Sixteen candidates from a nanobody against a Neisseria adhesin

The target was an adhesin from Neisseria, a surface protein of the kind these bacteria use to attach to host cells. The sequence shown may be only one domain of it. Every structure and every binding outcome discussed here was computed from modelled complexes; nothing was measured.

Target sequence: MIAACATHIPASGFYADESYAKRSEGYDWVGIDIAQIDREHYRVTVNSRSDTNRPTCSGNFTARVVGRDTLQVDSEQGPFQLVFGKDSLTIDSEEDDRILYYFCRGGASLIGEYHKFR

Starting nanobody: QVQLVESGGRLVQTGGSLRLSCAASGDLSSVSRYGWFRQAPGKEREFVAAINLAKGKTYYADSVAGRFTISRDNAKNTVALQMNSLKPEDTAIYYCAAFLRGLAGASAKYWGQGTQVTVSS

Predicted complex (target, then binder):
């Protein structure tokens, strides 16, 4: 445990849904890249399968640290949170689940638990 | 595994009302949310409404807010969509969907076969 301002959020990582492991079989997937910008900010990038013309989900955000294990994205559609576990992150919105459907197509959403791959 | 069966779609006149029902069966213990989506001819499937079971909250696309209401009826495992003040733009196949706790993004979701709603001018 380092100083009180320390977080339990990795400086970088890639987290993906369960389908990512089957991407070579043609399954659609959503992945979340994080990269620390400074002590209080992260770049959060939403990636998905893009071998078609239209990605299932997409987004590129600046997030701020709001807790030891939590980032908040203040998107143009409203706020949502990334909560980190040991080898996972969970995306949810305290305010409005609808925000998490906005960045996706075809009934997909950002909602849920993503597992670390890197 | 989850099975979803929609019913209630039919032809209605502009300004009319219609109630869709979705019967859910199978292993529902991991379902965290139900939603209604729709797909008009030549368009992508779009979000209509969702109910978050854990939070007890409902959410609506802007195009239907104030006109549509998602609910779970008194019988467990049934999700309804009450549609009022229907417009020709609401014409679509309506799909019920179930989202599982612990899965994310484009991971497994269960879909019904859809029910056709047609709103005549």
């Amino acid at each position: 445990m380092i100083a009180a301002c320390a977080t339990h959020i990795p400086a970088s990582g890639f987290y993906a849904d369960e389908s990512y492991a089957k991407r070579s079989e043609g399954y659609d997937w959503v992945g979340i890249d994080i990269a620390q910008i400074d002590r209080e900010h992260y770049r959060v990038t939403v990636n998905s399968r893009s071998d078609t013309n239209r990605p299932t989900c997409s987004g590129n955000f600046t997030a701020r640290v709001v807790g030891r294990d939590t980032l908040q994205v203040d998107s143009e559609q409203g706020p949502f949170q990334l909560v980190f576990g040991k080898d996972s992150l969970t995306i949810d919105s305290e305010e409005d689940d609808r925000i998490l459907y906005y960045f996706c197509r075809g009934g997909a959403s950002l909602i849920g638990e993503y597992h670390k791959f890197r | 595994q989850v099975q979803l069966v929609e019913s209630g779609g039919r032809l209605v006149q502009t300004g009319g009302s219609l109630r869709l029902s979705c019967a859910a069966s199978g292993d529902l213990s991991s379902v965290s949310r139900y939603g209604w989506f729709r797909q008009a001819p030549g368009k992508e499937r779009e979000f209509v409404a969702a109910i978050n079971l854990a939070k007890g909250k409902t959410y609506y696309a802007d195009s239907v807010a104030g006109r549509f209401t998602i609910s779970r009826d008194n019988a467990k495992n049934t999700v309804a969509l009450q549609m009022n003040s229907l417009k020709p733009e609401d014409t679509a196949i309506y799909y019920c969907a179930a989202f599982l706790r612990g899965l994310a993004g484009a991971s497994a979701k269960y879909w019904g076969q859809g029910t056709q709603v047609t709103v005549s001018s």

Numbering was sequential along each chain, not an antibody scheme. The starting nanobody was modelled against an acidic patch of the target and the loops beside it. In CDR1 and CDR2, binder Arg33 and Lys55 formed salt bridges with target Asp92 and Asp97, while Asn52 hydrogen-bonded to Asp97 and Tyr59 lay against Asp96 and Asp97. Framework residues Phe37 and Phe47 met target Tyr101, and Glu44 paired with target Arg54 and Arg105. CDR3 covered the other side: Phe99 sat on Tyr101, Leu103 on Glu18, Ala104 on the strand from Gly112 to Tyr114, and Ala106 and Ser107 near Asp17. This design was the first template. A candidate replaced it only if it was predicted to bind better.

Candidate 1. The first substitution was K55G, in CDR2. K55G was likely a setback, so the template stayed as it was. In the template, Lys55 made salt bridges with target Asp92 and Asp97, and its side chain hydrogen-bonded to the backbone of Ser93. The variant could not be placed reliably, so its new contacts are unknown. Still, glycine has no side chain and no charge to offer two aspartates, which probably accounts for the predicted loss.

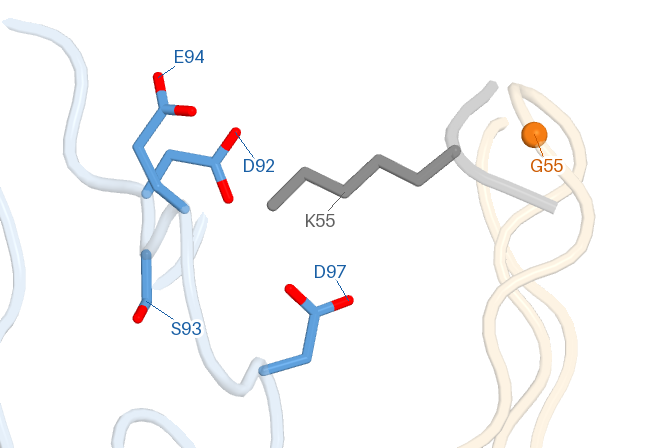
K55G laid onto the earlier design's pose, with the old side chain in gray, the new one in orange, and target Asp92, Ser93, Glu94 and Asp97 in blue. In every panel, a dashed line is a polar contact in that particular model; the text follows the consensus of the predictions, so the two can differ.

Candidate 2. Four substitutions went in together: R33K in CDR1, N52D and Y59F in CDR2, and G102L in CDR3. What the combined variant did to binding, relative to the template, was predicted to be a reduction, and none was kept. Arg33 had bridged Asp92 and Asp97, Asn52 had hydrogen-bonded to Asp97, Tyr59 had rested on Asp96 and Asp97, and Gly102 had only grazed Glu113 and His115. The new arrangement was not resolved with confidence. One plausible contributor was N52D, which brought a negative charge towards target Asp97, but the set cannot be separated.

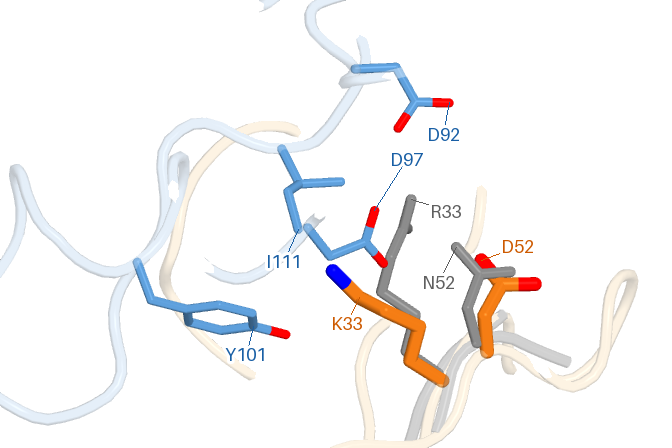
R33K and N52D laid onto the earlier design's pose, beside target Asp92, Asp97, Tyr101 and Ile111.

Candidate 3. Next came A50T, a single substitution in CDR2. Scoring of A50T against the target placed it above the template, a predicted gain, and Thr50 was carried forward. Ala50 had packed against target Tyr101. Thr50 made only light contact with Tyr101 and Asp97, and framework Trp111 lost its packing against Gly107. On paper that is a thinner interface, so the contacts do not explain the result.

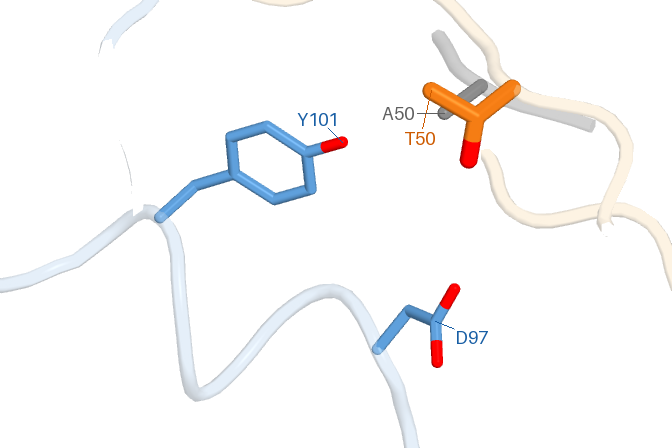
A50T beside target Asp97 and Tyr101.

Candidate 4. With Thr50 in the template, the next substitution was L103R, in CDR3. It was L103R that was being evaluated, and the resulting binder was predicted to be looser than the template, so Leu103 stayed. Leu103 had been resting against target Glu18. An arginine there might be expected to suit that acid, so charge alone does not account for the outcome. The variant's pose was also too uncertain to show where the new side chain went.

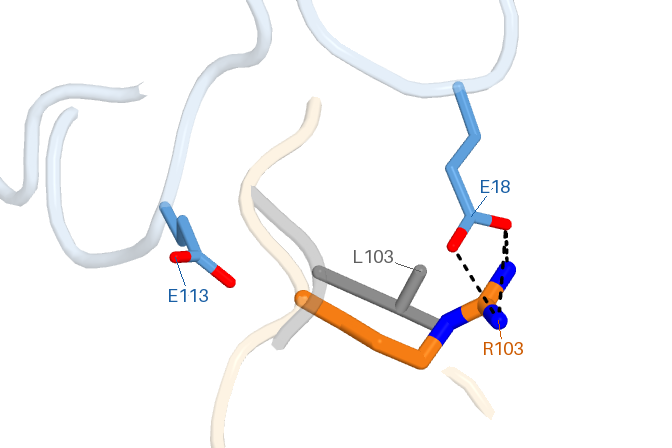
L103R beside target Glu18 and Glu113.

Candidate 5. The substitution was G56E, in CDR2. In this model, G56E appeared to leave the binder better at binding the target, and Glu56 joined Thr50 in the template. Neither Gly56 nor Glu56 held a lasting contact with the target. The changes showed up elsewhere: the side chain of Glu44 hydrogen-bonded to the backbone of target Gly106, while Arg45 packed on Gly106 and formed a backbone-to-backbone hydrogen bond with Gly107. How a glutamate at 56 would bring that about is not evident from the contacts.

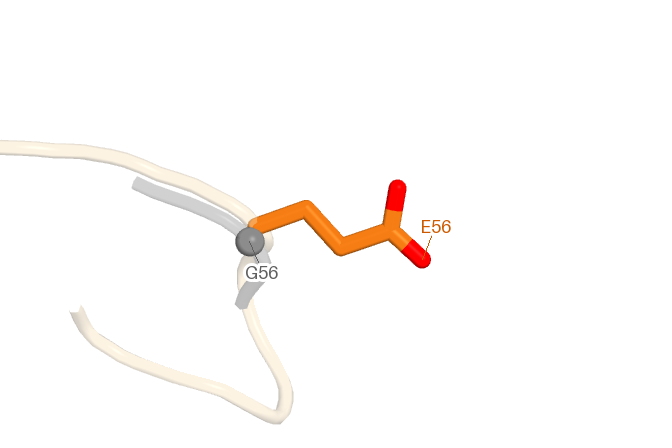
G56E, with no target residue close enough to be drawn.

Candidate 6. Two CDR3 substitutions were paired, R101A and A106P. The pair was likely a large setback, and neither was kept. Arg101 had brushed target Glu113, and Ala101 reached nothing lasting. Pro106 kept the packing against Asp28 and Trp29 and gained a backbone hydrogen bond with Ala108, but the earlier backbone bond to Asp17 was gone. So were the newer Glu44 and Arg45 bonds to Gly106 and Gly107, and Leu103's contact with Glu18. Losing a positive charge near Glu113 may have contributed, though the pair does not show which substitution mattered.

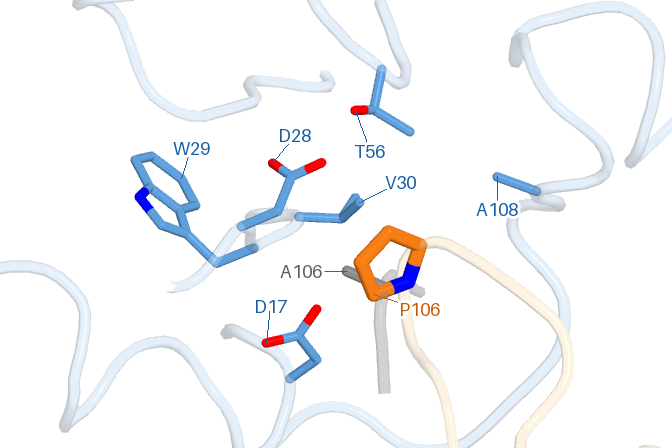
A106P beside target Asp17, Asp28, Trp29, Val30, Thr56 and Ala108.

Candidate 7. Four substitutions came together: R33G in CDR1, Y59F in CDR2, and L103G and G105S in CDR3. What this variant did to binding, relative to the template, was predicted to be a large reduction, and the template stood. Arg33 had bridged Asp92 and Asp97, and Tyr59 had covered Asp96, Asp97 and Arg98. Leu103 had touched Glu18 and bonded to Glu113 through its backbone, as Gly105 had to Ile111 and Tyr114. The variant's own contacts could not be modelled reliably. Glycine at 33 gave up the charge facing the aspartates, a likely part of the loss.

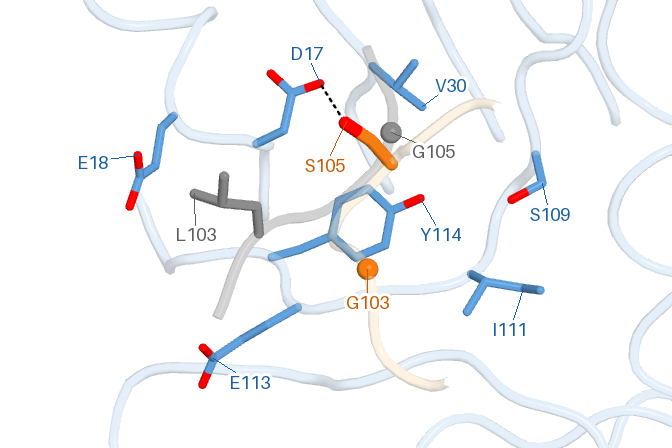
G105S and L103G beside target Asp17, Glu18, Val30, Ser109, Ile111, Glu113 and Tyr114.

Candidate 8. Another group of four followed: R33N in CDR1, Y59F in CDR2, and G105A and S107D in CDR3. Scoring of the set against the target placed it far below the template, as a prediction, and all four were dropped. The Arg33, Tyr59 and Gly105 contacts were those just described, and the side chain of Ser107 had hydrogen-bonded to the backbone of target Glu18. Again the variant had no dependable pose. S107D would have put a negative charge near Asp17 and Glu18, a reasonable suspect but not an isolated one.

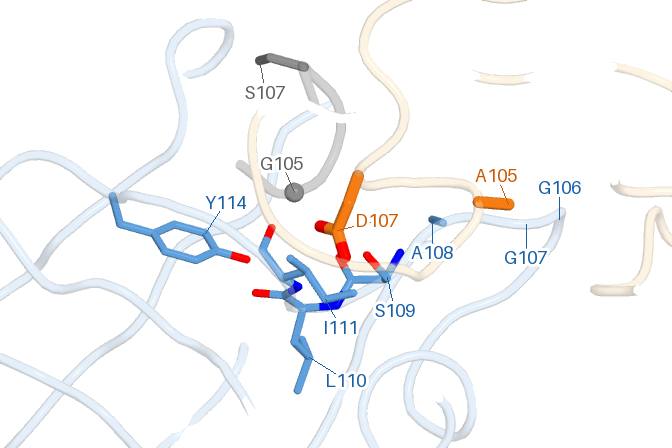
G105A and S107D laid onto the earlier design's pose, beside target Gly106, Gly107, Ala108, Ser109, Leu110, Ile111 and Tyr114.

Candidate 9. Two CDR3 substitutions were made, R101K and K109G. It was this pair that was being evaluated, and the resulting binder was predicted to be tighter than the template, so both were carried forward. Lys101 lost Arg101's slight touch on Glu113, and Gly109 gave up a side-chain hydrogen bond to the backbone of Gly107. Elsewhere, Thr50 packed on Tyr101, Ser107 on Asp17 and Trp111 on Gly107, while Phe99 loosened from Tyr101 and the Glu44 and Arg45 bonds to Gly106 and Gly107 disappeared. With gains and losses this mixed, the contacts do not settle the cause.

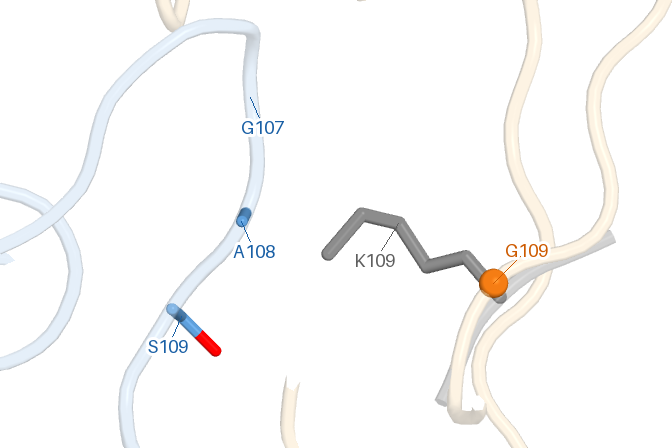
K109G beside target Gly107, Ala108 and Ser109.

Candidate 10. A single CDR3 substitution was tried, F99G. In this model, F99G appeared to leave the binder much worse at binding the target, and Phe99 stayed. Phe99 had only lightly touched target Tyr101 and Gly107, and Gly99 touched neither. Leu103's backbone bond to Glu113 and Ser107's packing against Asp17 went too. The likeliest reason is the loss of an aromatic side chain beside Tyr101.

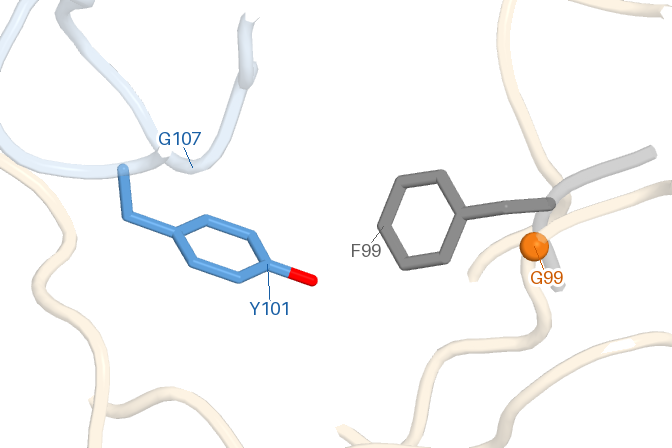
F99G beside target Tyr101 and Gly107.

Candidate 11. The substitution was S107V, in CDR3. S107V was likely a large setback, and Ser107 was retained. Ser107 had packed on target Asp17 and hydrogen-bonded to Ser19 and to the backbone of Glu18 and Ser19. Val107 only skimmed Asp17 and Ser19. Phe99 regained its packing on Tyr101, but Leu103 lost its contacts with Glu18 and Glu113. Valine's side chain cannot hydrogen-bond, which probably explains much of the predicted drop.

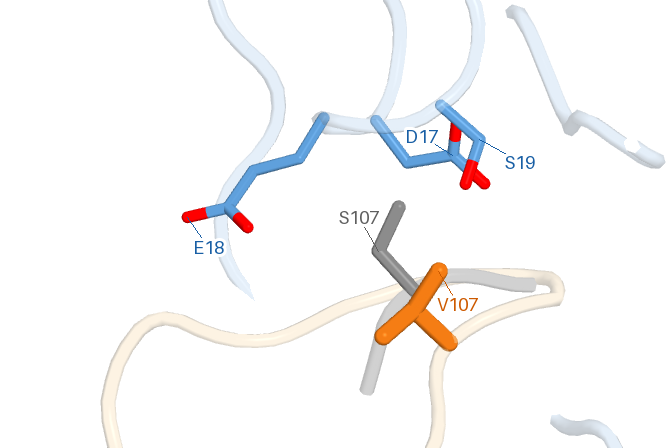
S107V beside target Asp17, Glu18 and Ser19.

Candidate 12. A106P returned, this time alone, on a template that now carried Lys101 and Gly109. What A106P did to binding, relative to the template, was predicted to be an improvement, and Pro106 was kept. Ala106's backbone bond to Asp17 was lost, as were Leu103's packing on Glu18 and Ser107's contacts with Asp17 and the Glu18 backbone. In exchange, Pro106 packed on Val30 and Thr56 as well as Asp28 and Trp29. That broader nonpolar contact may be what helped.

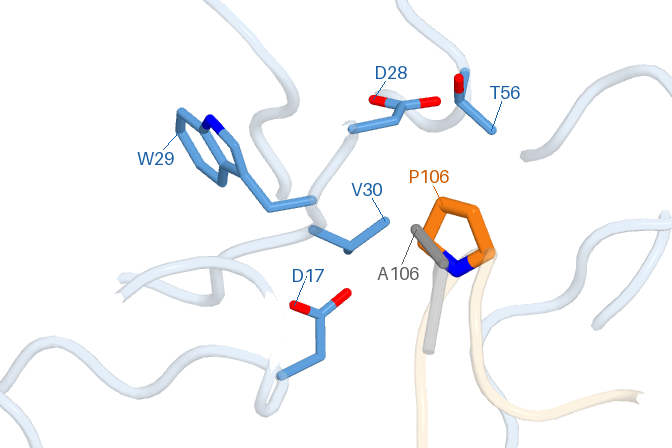
A106P beside target Asp17, Asp28, Trp29, Val30 and Thr56.

Candidate 13. Two substitutions were combined, Y59R in CDR2 and F99N in CDR3. Scoring of the pair against the target placed it far below the template, as a prediction, so neither was kept. Tyr59 had lain against Asp96, Asp97 and Arg98; the side chain of Arg59 instead hydrogen-bonded to the backbone of Glu95. Asn99 made only faint contact with Tyr101 and Ser109. Trp111 packed on Gly107, but Lys55 lost its salt bridge with Asp97. Both substitutions removed an aromatic ring, a plausible common cause.

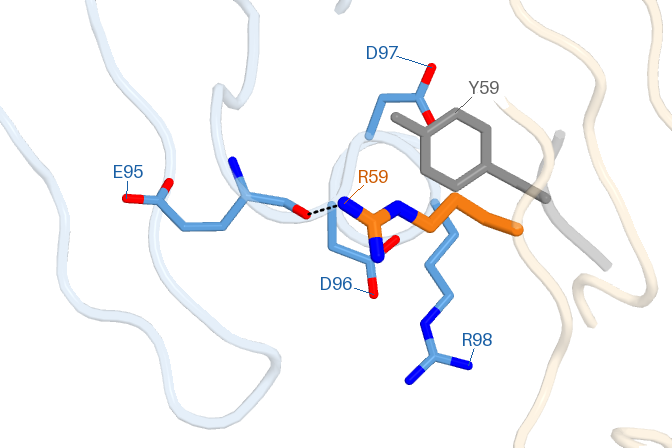
Y59R beside target Glu95, Asp96, Asp97 and Arg98.

Candidate 14. Four substitutions were grouped: T50A in CDR2, and F99S, L103R and S107A in CDR3. It was this group that was being evaluated, and the resulting binder was predicted to be much looser than the template, which was left unchanged. Arg103 did form a salt bridge with target Glu18. Against that, Ala50 lost Thr50's packing on Tyr101, Ser99 lost Phe99's light touch there, and Ala107 lost the hydrogen bond to Ser19. The new charge pair probably could not make up for those losses, though their separate shares are unknown.

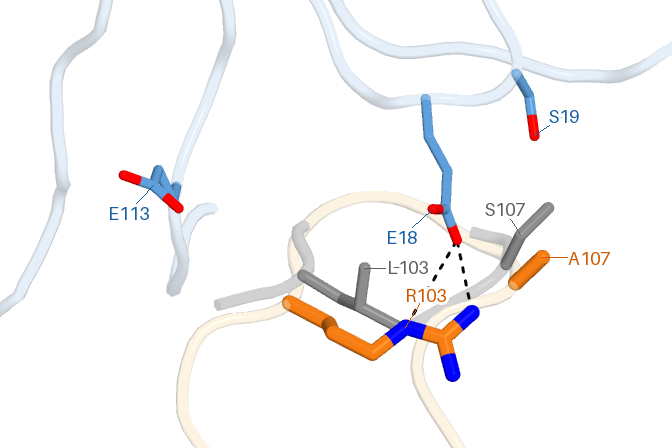
L103R and S107A beside target Glu18, Ser19 and Glu113.

Candidate 15. The substitution was P106F, in CDR3. In this model, P106F appeared to leave the binder much worse at binding the target, and Pro106 stayed. Pro106 had packed on Asp28, Trp29, Val30 and Thr56. Phe106 kept Asp28 and Thr56 but traded Trp29 and Val30 for Gly106 and Ala108. Leu103 regained Glu18, while Tyr60 lost its backbone bond to Arg98. The bulkier phenylalanine probably fitted this spot poorly.

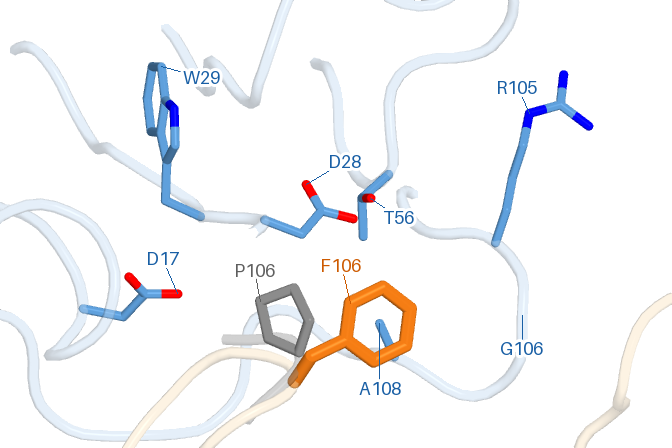
P106F beside target Asp17, Asp28, Trp29, Thr56, Arg105, Gly106 and Ala108.

Candidate 16. Four substitutions were combined: S30G in CDR1, A54I in CDR2, and F99Y and L103R in CDR3. The combination was likely an improvement, and all four entered the template. Positions 30 and 54 had no lasting target contact before or after. The side chain of Tyr99 hydrogen-bonded to the backbone of Gly107, Arg103 formed a salt bridge with Glu18, and Trp111 packed on Gly107. Tyr99 kept an aromatic ring while adding a polar group, which may have helped, but the four were never separated.

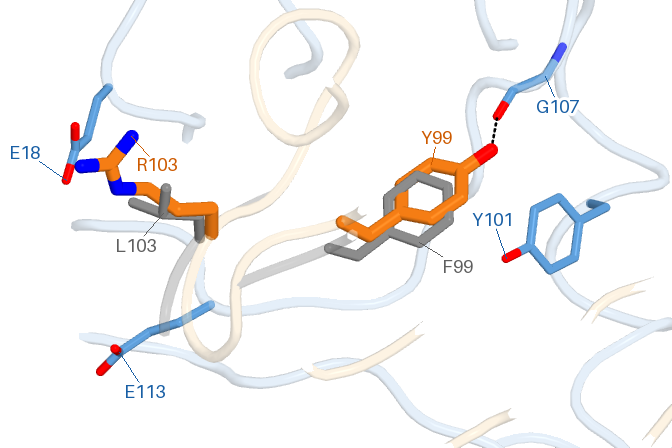
L103R and F99Y beside target Glu18, Tyr101, Gly107 and Glu113.

That last candidate was the overall best, and it was predicted to bind far better than the starting nanobody.

Final nanobody: QVQLVESGGRLVQTGGSLRLSCAASGDLSGVSRYGWFRQAPGKEREFVATINLIKEKTYYADSVAGRFTISRDNAKNTVALQMNSLKPEDTAIYYCAAYLKGRAGPSAGYWGQGTQVTVSS

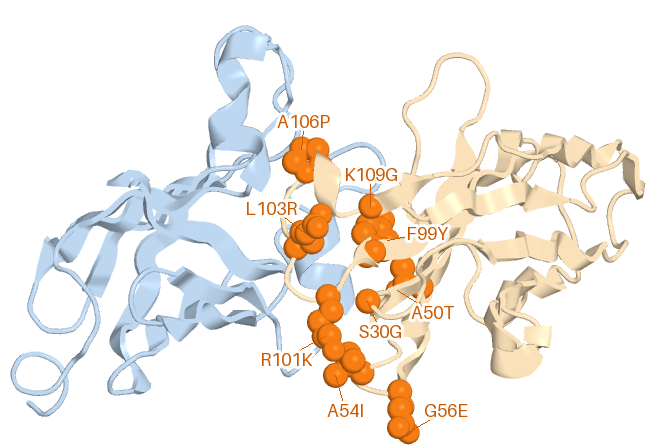
The whole final complex, with the target in pale blue, the binder in pale orange, and the side chains that differ from the start as orange spheres.

What, then, did this target want from a binder? The predictions favored positive charge opposite Asp92 and Asp97. Lys55 had the clearest support, since its loss was tested alone. Arg33 was replaced only within losing groups, so its case is weaker, as is that for Tyr59 over the neighbouring acids.

In CDR3, they favored an aromatic residue at 99, beside Tyr101 and Gly107. Glycine failed there alone, asparagine and serine failed in company, and tyrosine arrived in a successful group. Position 107 favored serine, small and able to hydrogen-bond near Glu18 and Ser19; valine failed alone, and alanine and aspartate failed within groups. Position 106 favored the compact proline over alanine on the later template, and over bulky phenylalanine.

Arginine at 103 deserves caution: it can pair with Glu18, yet it lost alone on an early template and won only in company. Thr50 and Glu56 were each favored alone, for reasons the contacts do not show. The things to avoid were stripping charge from position 55, aromatic character from 99 or hydrogen bonding from 107, and crowding 106.